# Fitting a nanobody to the helix and strand edge of Sm protein F

The site on Sm protein F from Metakinetoplastina poses a mixed chemical problem. A largely hydrophobic helix lies beside a strand whose backbone offers hydrogen bonds, with charged side chains around the rim, and a nanobody has to accommodate all of this with the same loops.

Target sequence: MDANVPAAFLASLVGNTVHVKSKWGPVYVGTLVSCDPYMNLQLRDAVEKAKQETELGDMLLRNNNVLYIREVPKE

Starting nanobody: EVQLVESGGRLVRTGGSLRLSCAASGYTVSTANNGWFRQAPGKEREVVAAIIRVGGTTWYADSVKGRFTISRDNAKNTVYLQMNSLKPEDTAVYYCARILALDPNGGFVIEYAYWGQGTQVTVSS

This is the structural model for those sequences.
Amino acid sequence: MDANVPAAFLASLVGNTVHVKSKWGPVYVGTLVSCDPYMNLQLRDAVEKAKQETELGDMLLRNNNVLYIREVPKE
Amino acid sequence: EVQLVESGGRLVRTGGSLRLSCAASGYTVSTANNGWFRQAPGKEREVVAAIIRVGGTTWYADSVKGRFTISRDNAKNTVYLQMNSLKPEDTAVYYCARILALDPNGGFVIEYAYWGQGTQVTVSS
Repeated sequence: MDANVPAAFLASLVGNTVHVKSKWGPVYVGTLVSCDPYMNLQLRDAVEKAKQETELGDMLLRNNNVLYIREVPKE
Repeated sequence: EVQLVESGGRLVRTGGSLRLSCAASGYTVSTANNGWFRQAPGKEREVVAAIIRVGGTTWYADSVKGRFTISRDNAKNTVYLQMNSLKPEDTAVYYCARILALDPNGGFVIEYAYWGQGTQVTVSS
């Protein structure tokens, strides 16, 4: 996959609510604050969705732990 | 609901040109990440081109770069794929998609995309 498409796609999601699926199972739901050149993700108001929902606040997700990031259409 | 309707696929000769259209409803194309994919007989569906909502940045698979152009017409809520210098290898069903998800290491995640019904493009020698 062309490297510039991932960066542009991620940049387009900044400021929006996203679902980030980790490779370890949990989904993190929060507002995407930033992404760095290595595609690490900073979320705010993050909630971990696993067996229980855990409020995490601000968090950083390392690219190598991310299975995918998904936008959630507002409806 | 989101609906995508492709049109414009037909038989063309090698070296020919063709423009595909994708009429979208249920969302505004200018606020979404849109793409064109294709699936040749017996092969996996592959991404051909994408247009990113912010700034309209475009991406193309290496196999079509320089020959295909993705664009959109926001007034018509329509996405286009202009295909030039067509080759028999471009023969496939072409699908328009609204792309929602990215694997930062593996590309677009097609399981969350909204898809059209597809339009057949056949390139003869």

All structures and binding changes here are computed from modelled interfaces, and none is measured. Numbering runs sequentially along each chain rather than following an antibody scheme. Each step makes an edit to the template, meaning the best design so far.

At the start, the binder's CDR1 and CDR2 loops meet the target helix from Val5 to Ser12, while CDR3 runs along target Tyr68 to Glu71.

## 1. Isoleucine in place of Pro104

With isoleucine in place of Pro104 in CDR3, the predicted binding affinity improves. Proline rests against target Met39, Asn63 and Val66. Isoleucine keeps these neighbours and adds a main-chain hydrogen bond to target Leu67. Nearby, binder Leu102 gains contact with target Met39, while binder Asn105 loses its hydrogen bond to target Asn63.

Proline has no amide hydrogen to donate, so the gain plausibly comes from freeing the backbone to pair with the strand while keeping a hydrophobic side chain. This variant becomes the template.

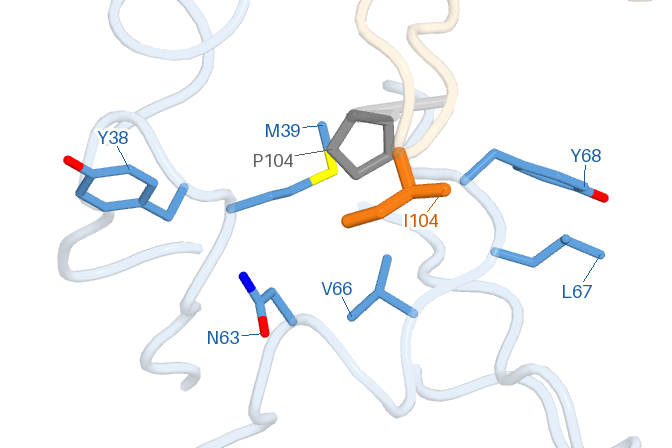
Isoleucine (orange) in place of binder Pro104 (gray), with target residues including Met39, Asn63, Val66 and Leu67 in blue. Each close-up shows one of several predicted models, with close polar atoms joined by dashes; the discussion ignores those that don't recur across predictions.

## 2. Threonine in place of Asn34

The variant with threonine in place of Asn34 keeps its predicted affinity. Neither residue at this CDR1 position makes lasting contact with the target. Elsewhere, binder Ile52 picks up target Val5, and the salt bridge from binder Lys65 to target Asp2 disappears, with no evident net effect. The template is unchanged.

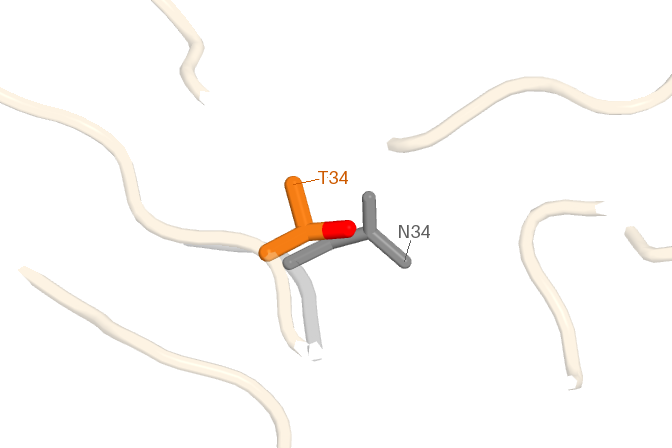
Threonine in place of binder Asn34, with no target residue near enough to show.

## 3. Histidine in place of Thr58

Histidine in place of Thr58 is predicted to leave the binder on par with the template. This CDR2 position has no settled target partner before or after, so the imidazole ring apparently finds nothing to add. Thr58 stays.

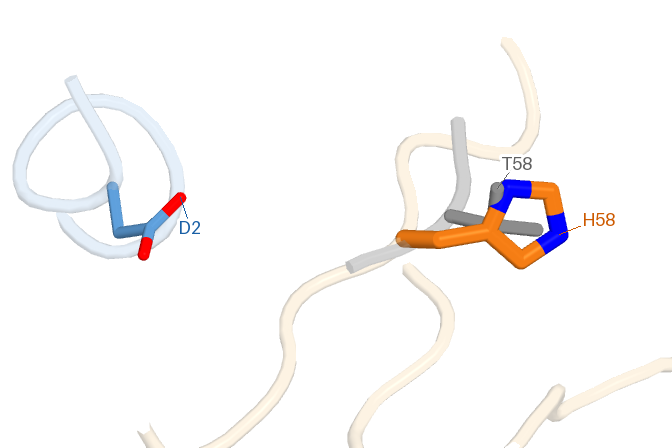
Histidine in place of binder Thr58, shown with target Asp2.

## 4. Tyrosine in place of Trp59

Putting tyrosine in place of Trp59 spares the computed affinity. The CDR2 tryptophan lies against target Val5, which the smaller tyrosine only grazes. Close coverage of that valine from here therefore seems dispensable, but the edit brings no advantage and is not kept.

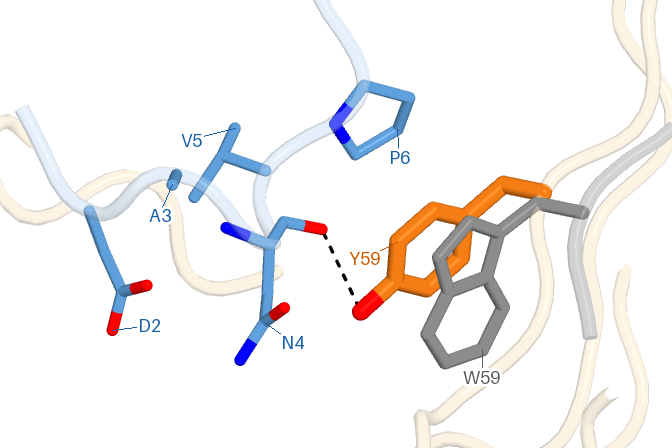
Tyrosine in place of binder Trp59, with the target stretch from Asp2 to Pro6.

## 5. Phenylalanine in place of Ala101

With phenylalanine in place of Ala101, the predicted affinity declines sharply. Alanine sits against target Arg70, between binder Leu100 and Leu102, whose backbones hydrogen-bond to the target strand. The phenylalanine variant cannot be placed reliably, so its contacts are unknown. A reasonable inference is that the ring has no room where CDR3 approaches the strand so closely. The template keeps alanine.

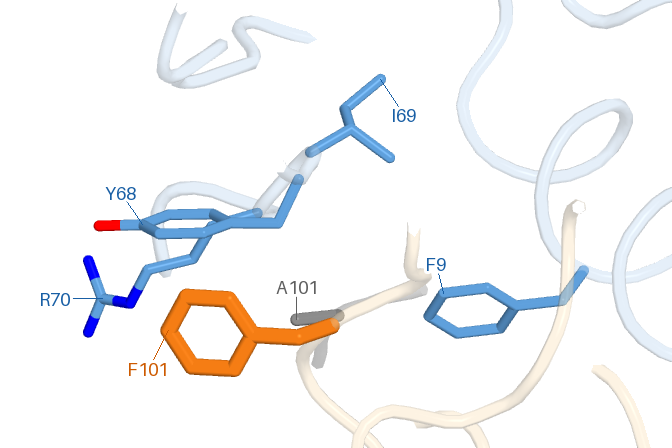
Phenylalanine in place of binder Ala101, with target Phe9, Tyr68, Ile69 and Arg70.

## 6. Valine in place of Ala101

The variant with valine in place of Ala101 loses much of its predicted affinity. Again, alanine's fit against target Arg70 gives way to a complex with no dependable geometry. Valine is far smaller than phenylalanine but branches right beside the backbone, which suggests that even modest bulk is too much here. The edit is dropped.

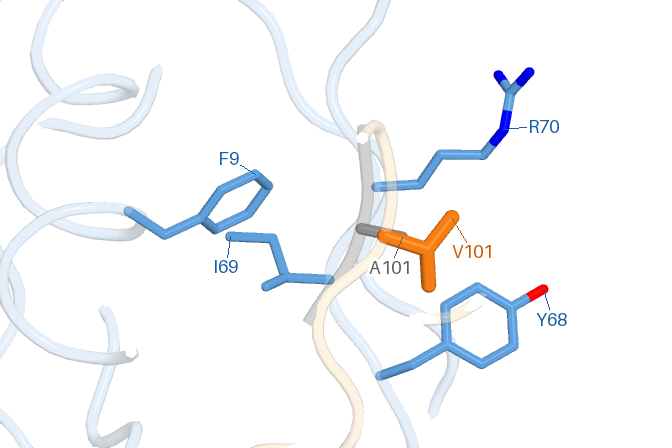
Valine in place of binder Ala101, with target Phe9 and Tyr68 to Arg70.

## 7. Phenylalanine in place of Tyr112

In modelled binding, phenylalanine in place of Tyr112 leaves the binder level with the template. The CDR3 tyrosine leans on target Tyr68 and Arg70 and hydrogen-bonds to the former. Phenylalanine preserves the packing without the bond, so the hydroxyl appears to contribute little, perhaps because water is an equally good partner. Tyr112 is retained.

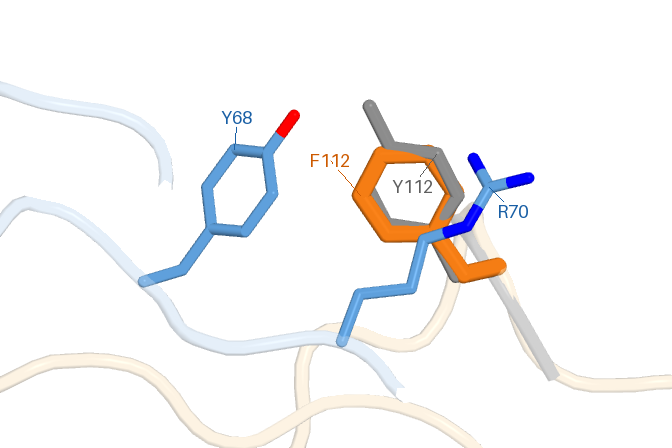
Phenylalanine in place of binder Tyr112, with target Tyr68 and Arg70.

## 8. Tryptophan in place of Leu102

Tryptophan in place of Leu102 compromises the predicted affinity. This CDR3 leucine nestles among target Pro6, Phe9, Leu10 and Met39. Tryptophan keeps the main-chain bond to target Ile69 and still meets Pro6 and Phe9, but trades Leu10 and Met39 for Val5. Binder Ile99 also loses target Phe9, and binder Ile104 loses target Asn63.

The rigid indole probably cannot settle where leucine does and disturbs its neighbours, so a larger hydrophobe yields a poorer fit. Leu102 stays.

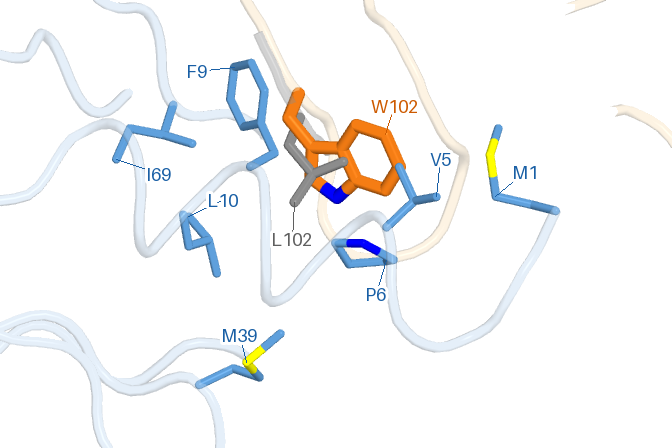
Tryptophan in place of binder Leu102, with target residues including Val5, Pro6, Phe9, Leu10 and Met39.

## 9. Leucine in place of Ile52

For the variant with leucine in place of Ile52, the computed affinity declines. In the template, this CDR2 isoleucine touches Ala8 and Phe9 on the target helix, whereas leucine reaches only Ala8. Binder Ile99 also parts from target Phe9, and binder Lys65 from target Asp2. Since the side chains are isomers, shape is the likely issue, with isoleucine's branching better suited to the aromatic ring. The template stands.

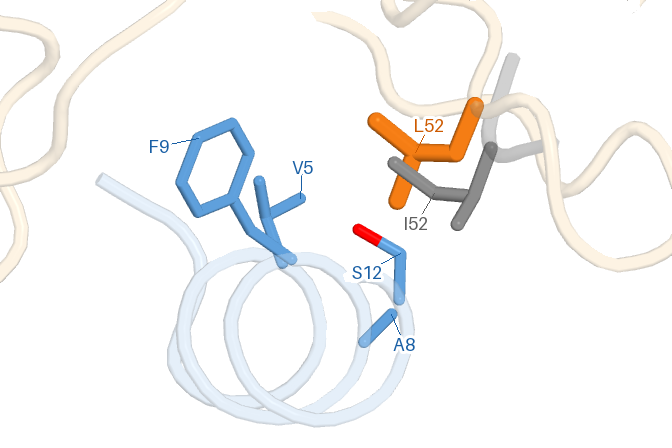
Leucine in place of binder Ile52, with target Val5, Ala8, Phe9 and Ser12.

## 10. Arginine in place of Gly107

The binder with arginine in place of Gly107 gains predicted affinity. Neither residue at this CDR3 position engages the target persistently, and the salt bridge from binder Lys65 to target Asp2 is lost, so the contacts do not explain the gain. Replacing a flexible glycine might steady the loop, though that is conjecture. Arg107 joins Ile104 in the template.

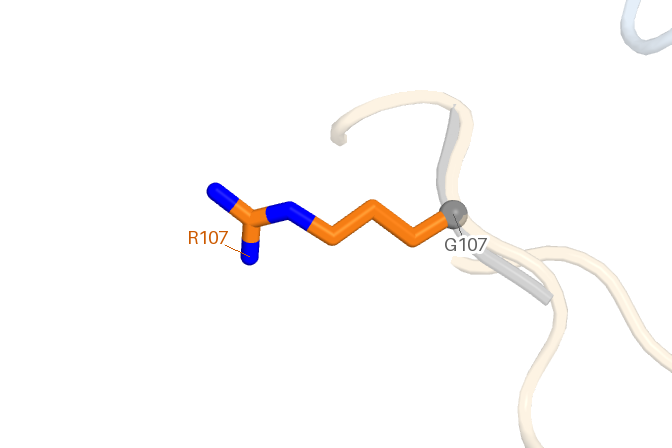
Arginine in place of binder Gly107, with no target residue within drawing range.

## 11. Threonine in place of Arg53

With threonine in place of Arg53, the binder is expected to bind about as well as the template. The CDR2 arginine lies against target Ser12, hydrogen-bonds to its backbone and forms a salt bridge with target Glu71. Threonine merely brushes Ser12, while binder Leu102 gains contact with target Leu10. Arginine's polar interactions may only just repay the cost of shedding water. The edit is not carried forward.

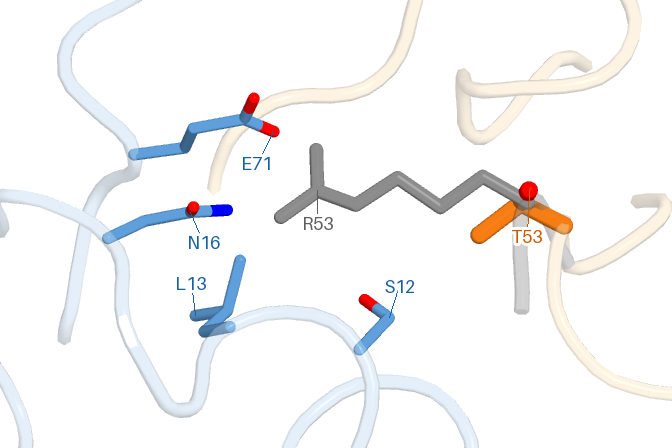
Threonine in place of binder Arg53, with target Ser12, Leu13, Asn16 and Glu71.

## 12. Proline in place of Asp103

Proline in place of Asp103 severely compromises the modelled affinity. Aspartate only skims target Met39, Leu67 and Tyr68, and proline still skims the latter two. The larger changes lie elsewhere in CDR3: Leu102 exchanges target Met39 for Leu10, Phe108 loses target Phe9, and Asn105 finds target Lys23 and the backbone of Asn63.

Position 103 lies between the binder's strand-pairing Leu102 and Ile104, so proline's constrained backbone probably distorts the loop. A residue can matter even when it hardly meets the target. Asp103 stays.

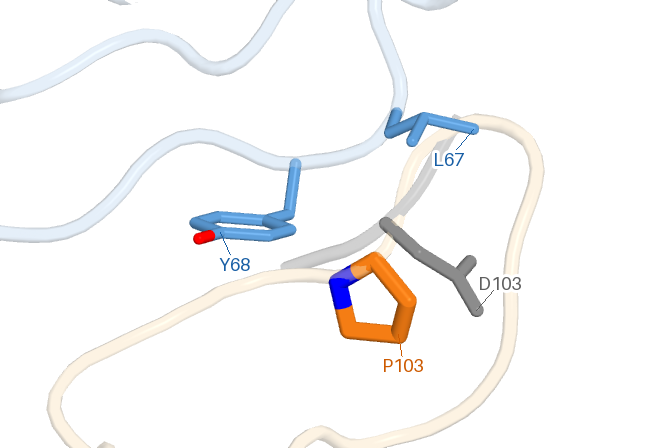
Proline in place of binder Asp103, with target Leu67 and Tyr68.

## 13. Valine in place of Ile52

With valine in place of Ile52, the predicted affinity falls. Valine keeps isoleucine's branching but is a carbon shorter, and it holds target Ala8 while losing Phe9. Leucine loses the same contact, which strengthens the inference that reaching this ring is what makes isoleucine useful. The template keeps Ile52.

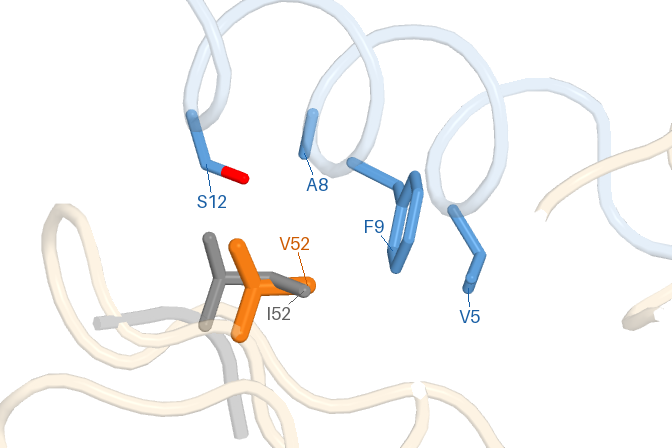
Valine in place of binder Ile52, with target Val5, Ala8, Phe9 and Ser12.

## 14. Proline in place of Ile104

The variant with proline in place of Ile104, a return to the starting residue, loses predicted affinity. Proline still meets target Met39 and Val66, but the contact with Asn63 and the main-chain bond to Leu67 are gone. Binder Trp59 gains target Asp2 without making up the difference. This supports the backbone explanation from step 1, and Ile104 remains.

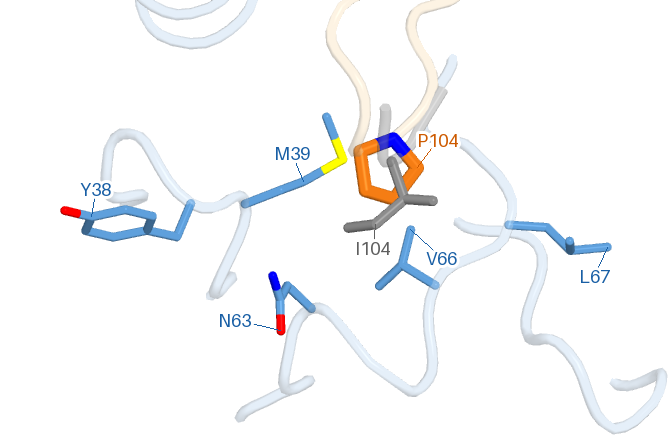
Proline in place of binder Ile104, with target Tyr38, Met39, Asn63, Val66 and Leu67.

## 15. Tyrosine in place of Ala101

In predicted binding, tyrosine in place of Ala101 makes the binder far inferior to the template. Where alanine tucks against target Arg70, tyrosine yields no trustworthy bound arrangement. As phenylalanine and valine fare similarly, size is the likeliest common cause. Ala101 is kept.

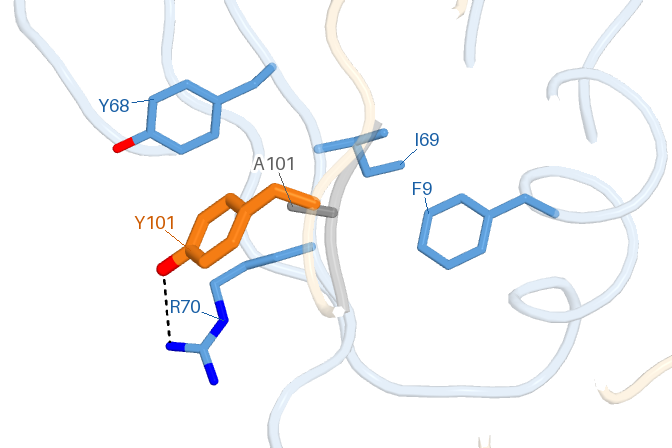
Tyrosine in place of binder Ala101, with target Phe9, Tyr68, Ile69 and Arg70.

## 16. Asparagine in place of Arg98

Asparagine in place of Arg98 spares the predicted affinity. In the template, this CDR3 arginine touches target Pro73 and pairs with target Glu75, while asparagine has no stable partner. Binder Ile99 shifts from target Phe9 to Arg70 and Pro73, binder Ile52 gains target Val5, and binder Leu100 loses both its packing and its backbone bond with target Glu71. The new contacts may offset the losses, suggesting some play at this end of the loop. The template is unchanged.

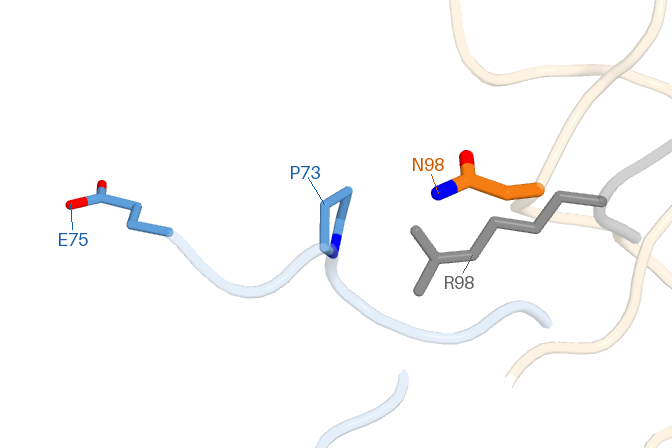
Asparagine in place of binder Arg98, with target Pro73 and Glu75.

## 17. Asparagine in place of Leu100

For the variant with asparagine in place of Leu100, the computed affinity drops. The main-chain bond from this CDR3 position to target Glu71 survives, but the packing against Glu71 and Pro73 does not. Asparagine is near leucine in size yet polar, and presumably a poor match for a proline ring and the methylenes of glutamate. Leu100 stays.

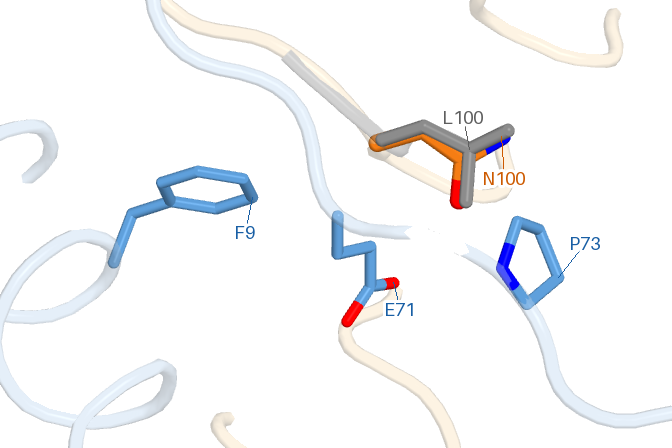
Asparagine in place of binder Leu100, with target Phe9, Glu71 and Pro73.

## 18. Serine in place of Arg53

The binder with serine in place of Arg53 keeps its modelled affinity. Serine gives up the hydrogen bond to target Ser12 and the salt bridge to Glu71, retaining only a glancing contact with Ser12. Binder Arg98 now pairs with that glutamate, while binder Ile52 and Leu102 gain target Val5 and Leu10, respectively. As with threonine, the arginine looks replaceable, but the edit is not adopted.

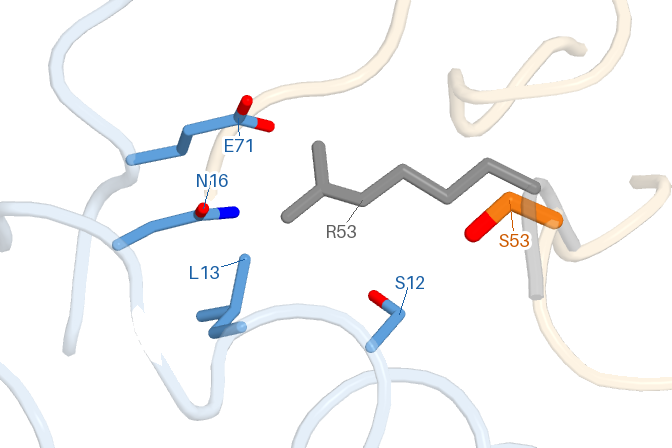
Serine in place of binder Arg53, with target Ser12, Leu13, Asn16 and Glu71.

## 19. Leucine in place of Ile110

Leucine in place of Ile110 is predicted to make the binder superior to the template. Neither isomer has a sustained target contact, so the interface offers no direct explanation, although an effect on the internal packing of CDR3 is possible. The edit enters the template.

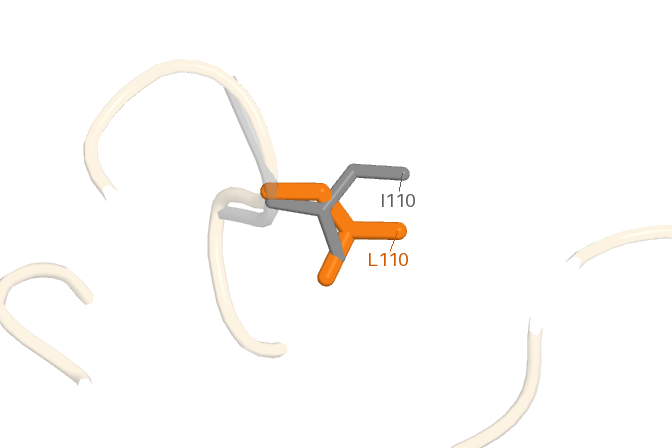
Leucine in place of binder Ile110, with no target residue close enough to appear.

## The resulting design and what the target wants

The best design overall carries isoleucine in place of Pro104, arginine in place of Gly107 and leucine in place of Ile110. Its predicted binding is far better than that of the starting nanobody, and its interface is modelled with confidence.

Final sequence: EVQLVESGGRLVRTGGSLRLSCAASGYTVSTANNGWFRQAPGKEREVVAAIIRVGGTTWYADSVKGRFTISRDNAKNTVYLQMNSLKPEDTAVYYCARILALDINGRFVLEYAYWGQGTQVTVSS

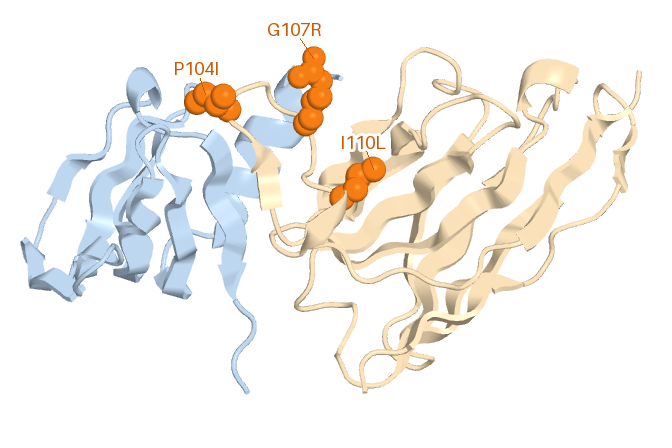
The whole final complex, with the target in pale blue, the binder in pale orange and the side chains that differ from the start as orange spheres.

The predictions favor a CDR3 that pairs its backbone with the target strand, through binder positions 100, 102 and 104 opposite target Glu71, Ile69 and Leu67. Aliphatic side chains suit these positions: leucine at 100 against target Pro73, leucine at 102 between the target helix and Met39, and isoleucine at 104 against target Met39 and Val66. Alanine is preferred at 101. On the helix, target Phe9 gathers binder Asn33, Ile52, Ile99, Leu102 and Phe108, and position 52 appears to need both the length and the shape of isoleucine. Arginine at 107 and leucine at 110 are also favored, for reasons the contacts leave open.

The predictions are more tolerant at the rim, where the salt bridges of binder Arg53 and Arg98, the hydroxyl of Tyr112 and the full bulk of Trp59 can each be given up individually. What they advise against in the binder is added bulk at 101, tryptophan at 102, proline at 103 or 104, a polar residue such as asparagine at 100, and a side chain at 52 that lets go of target Phe9.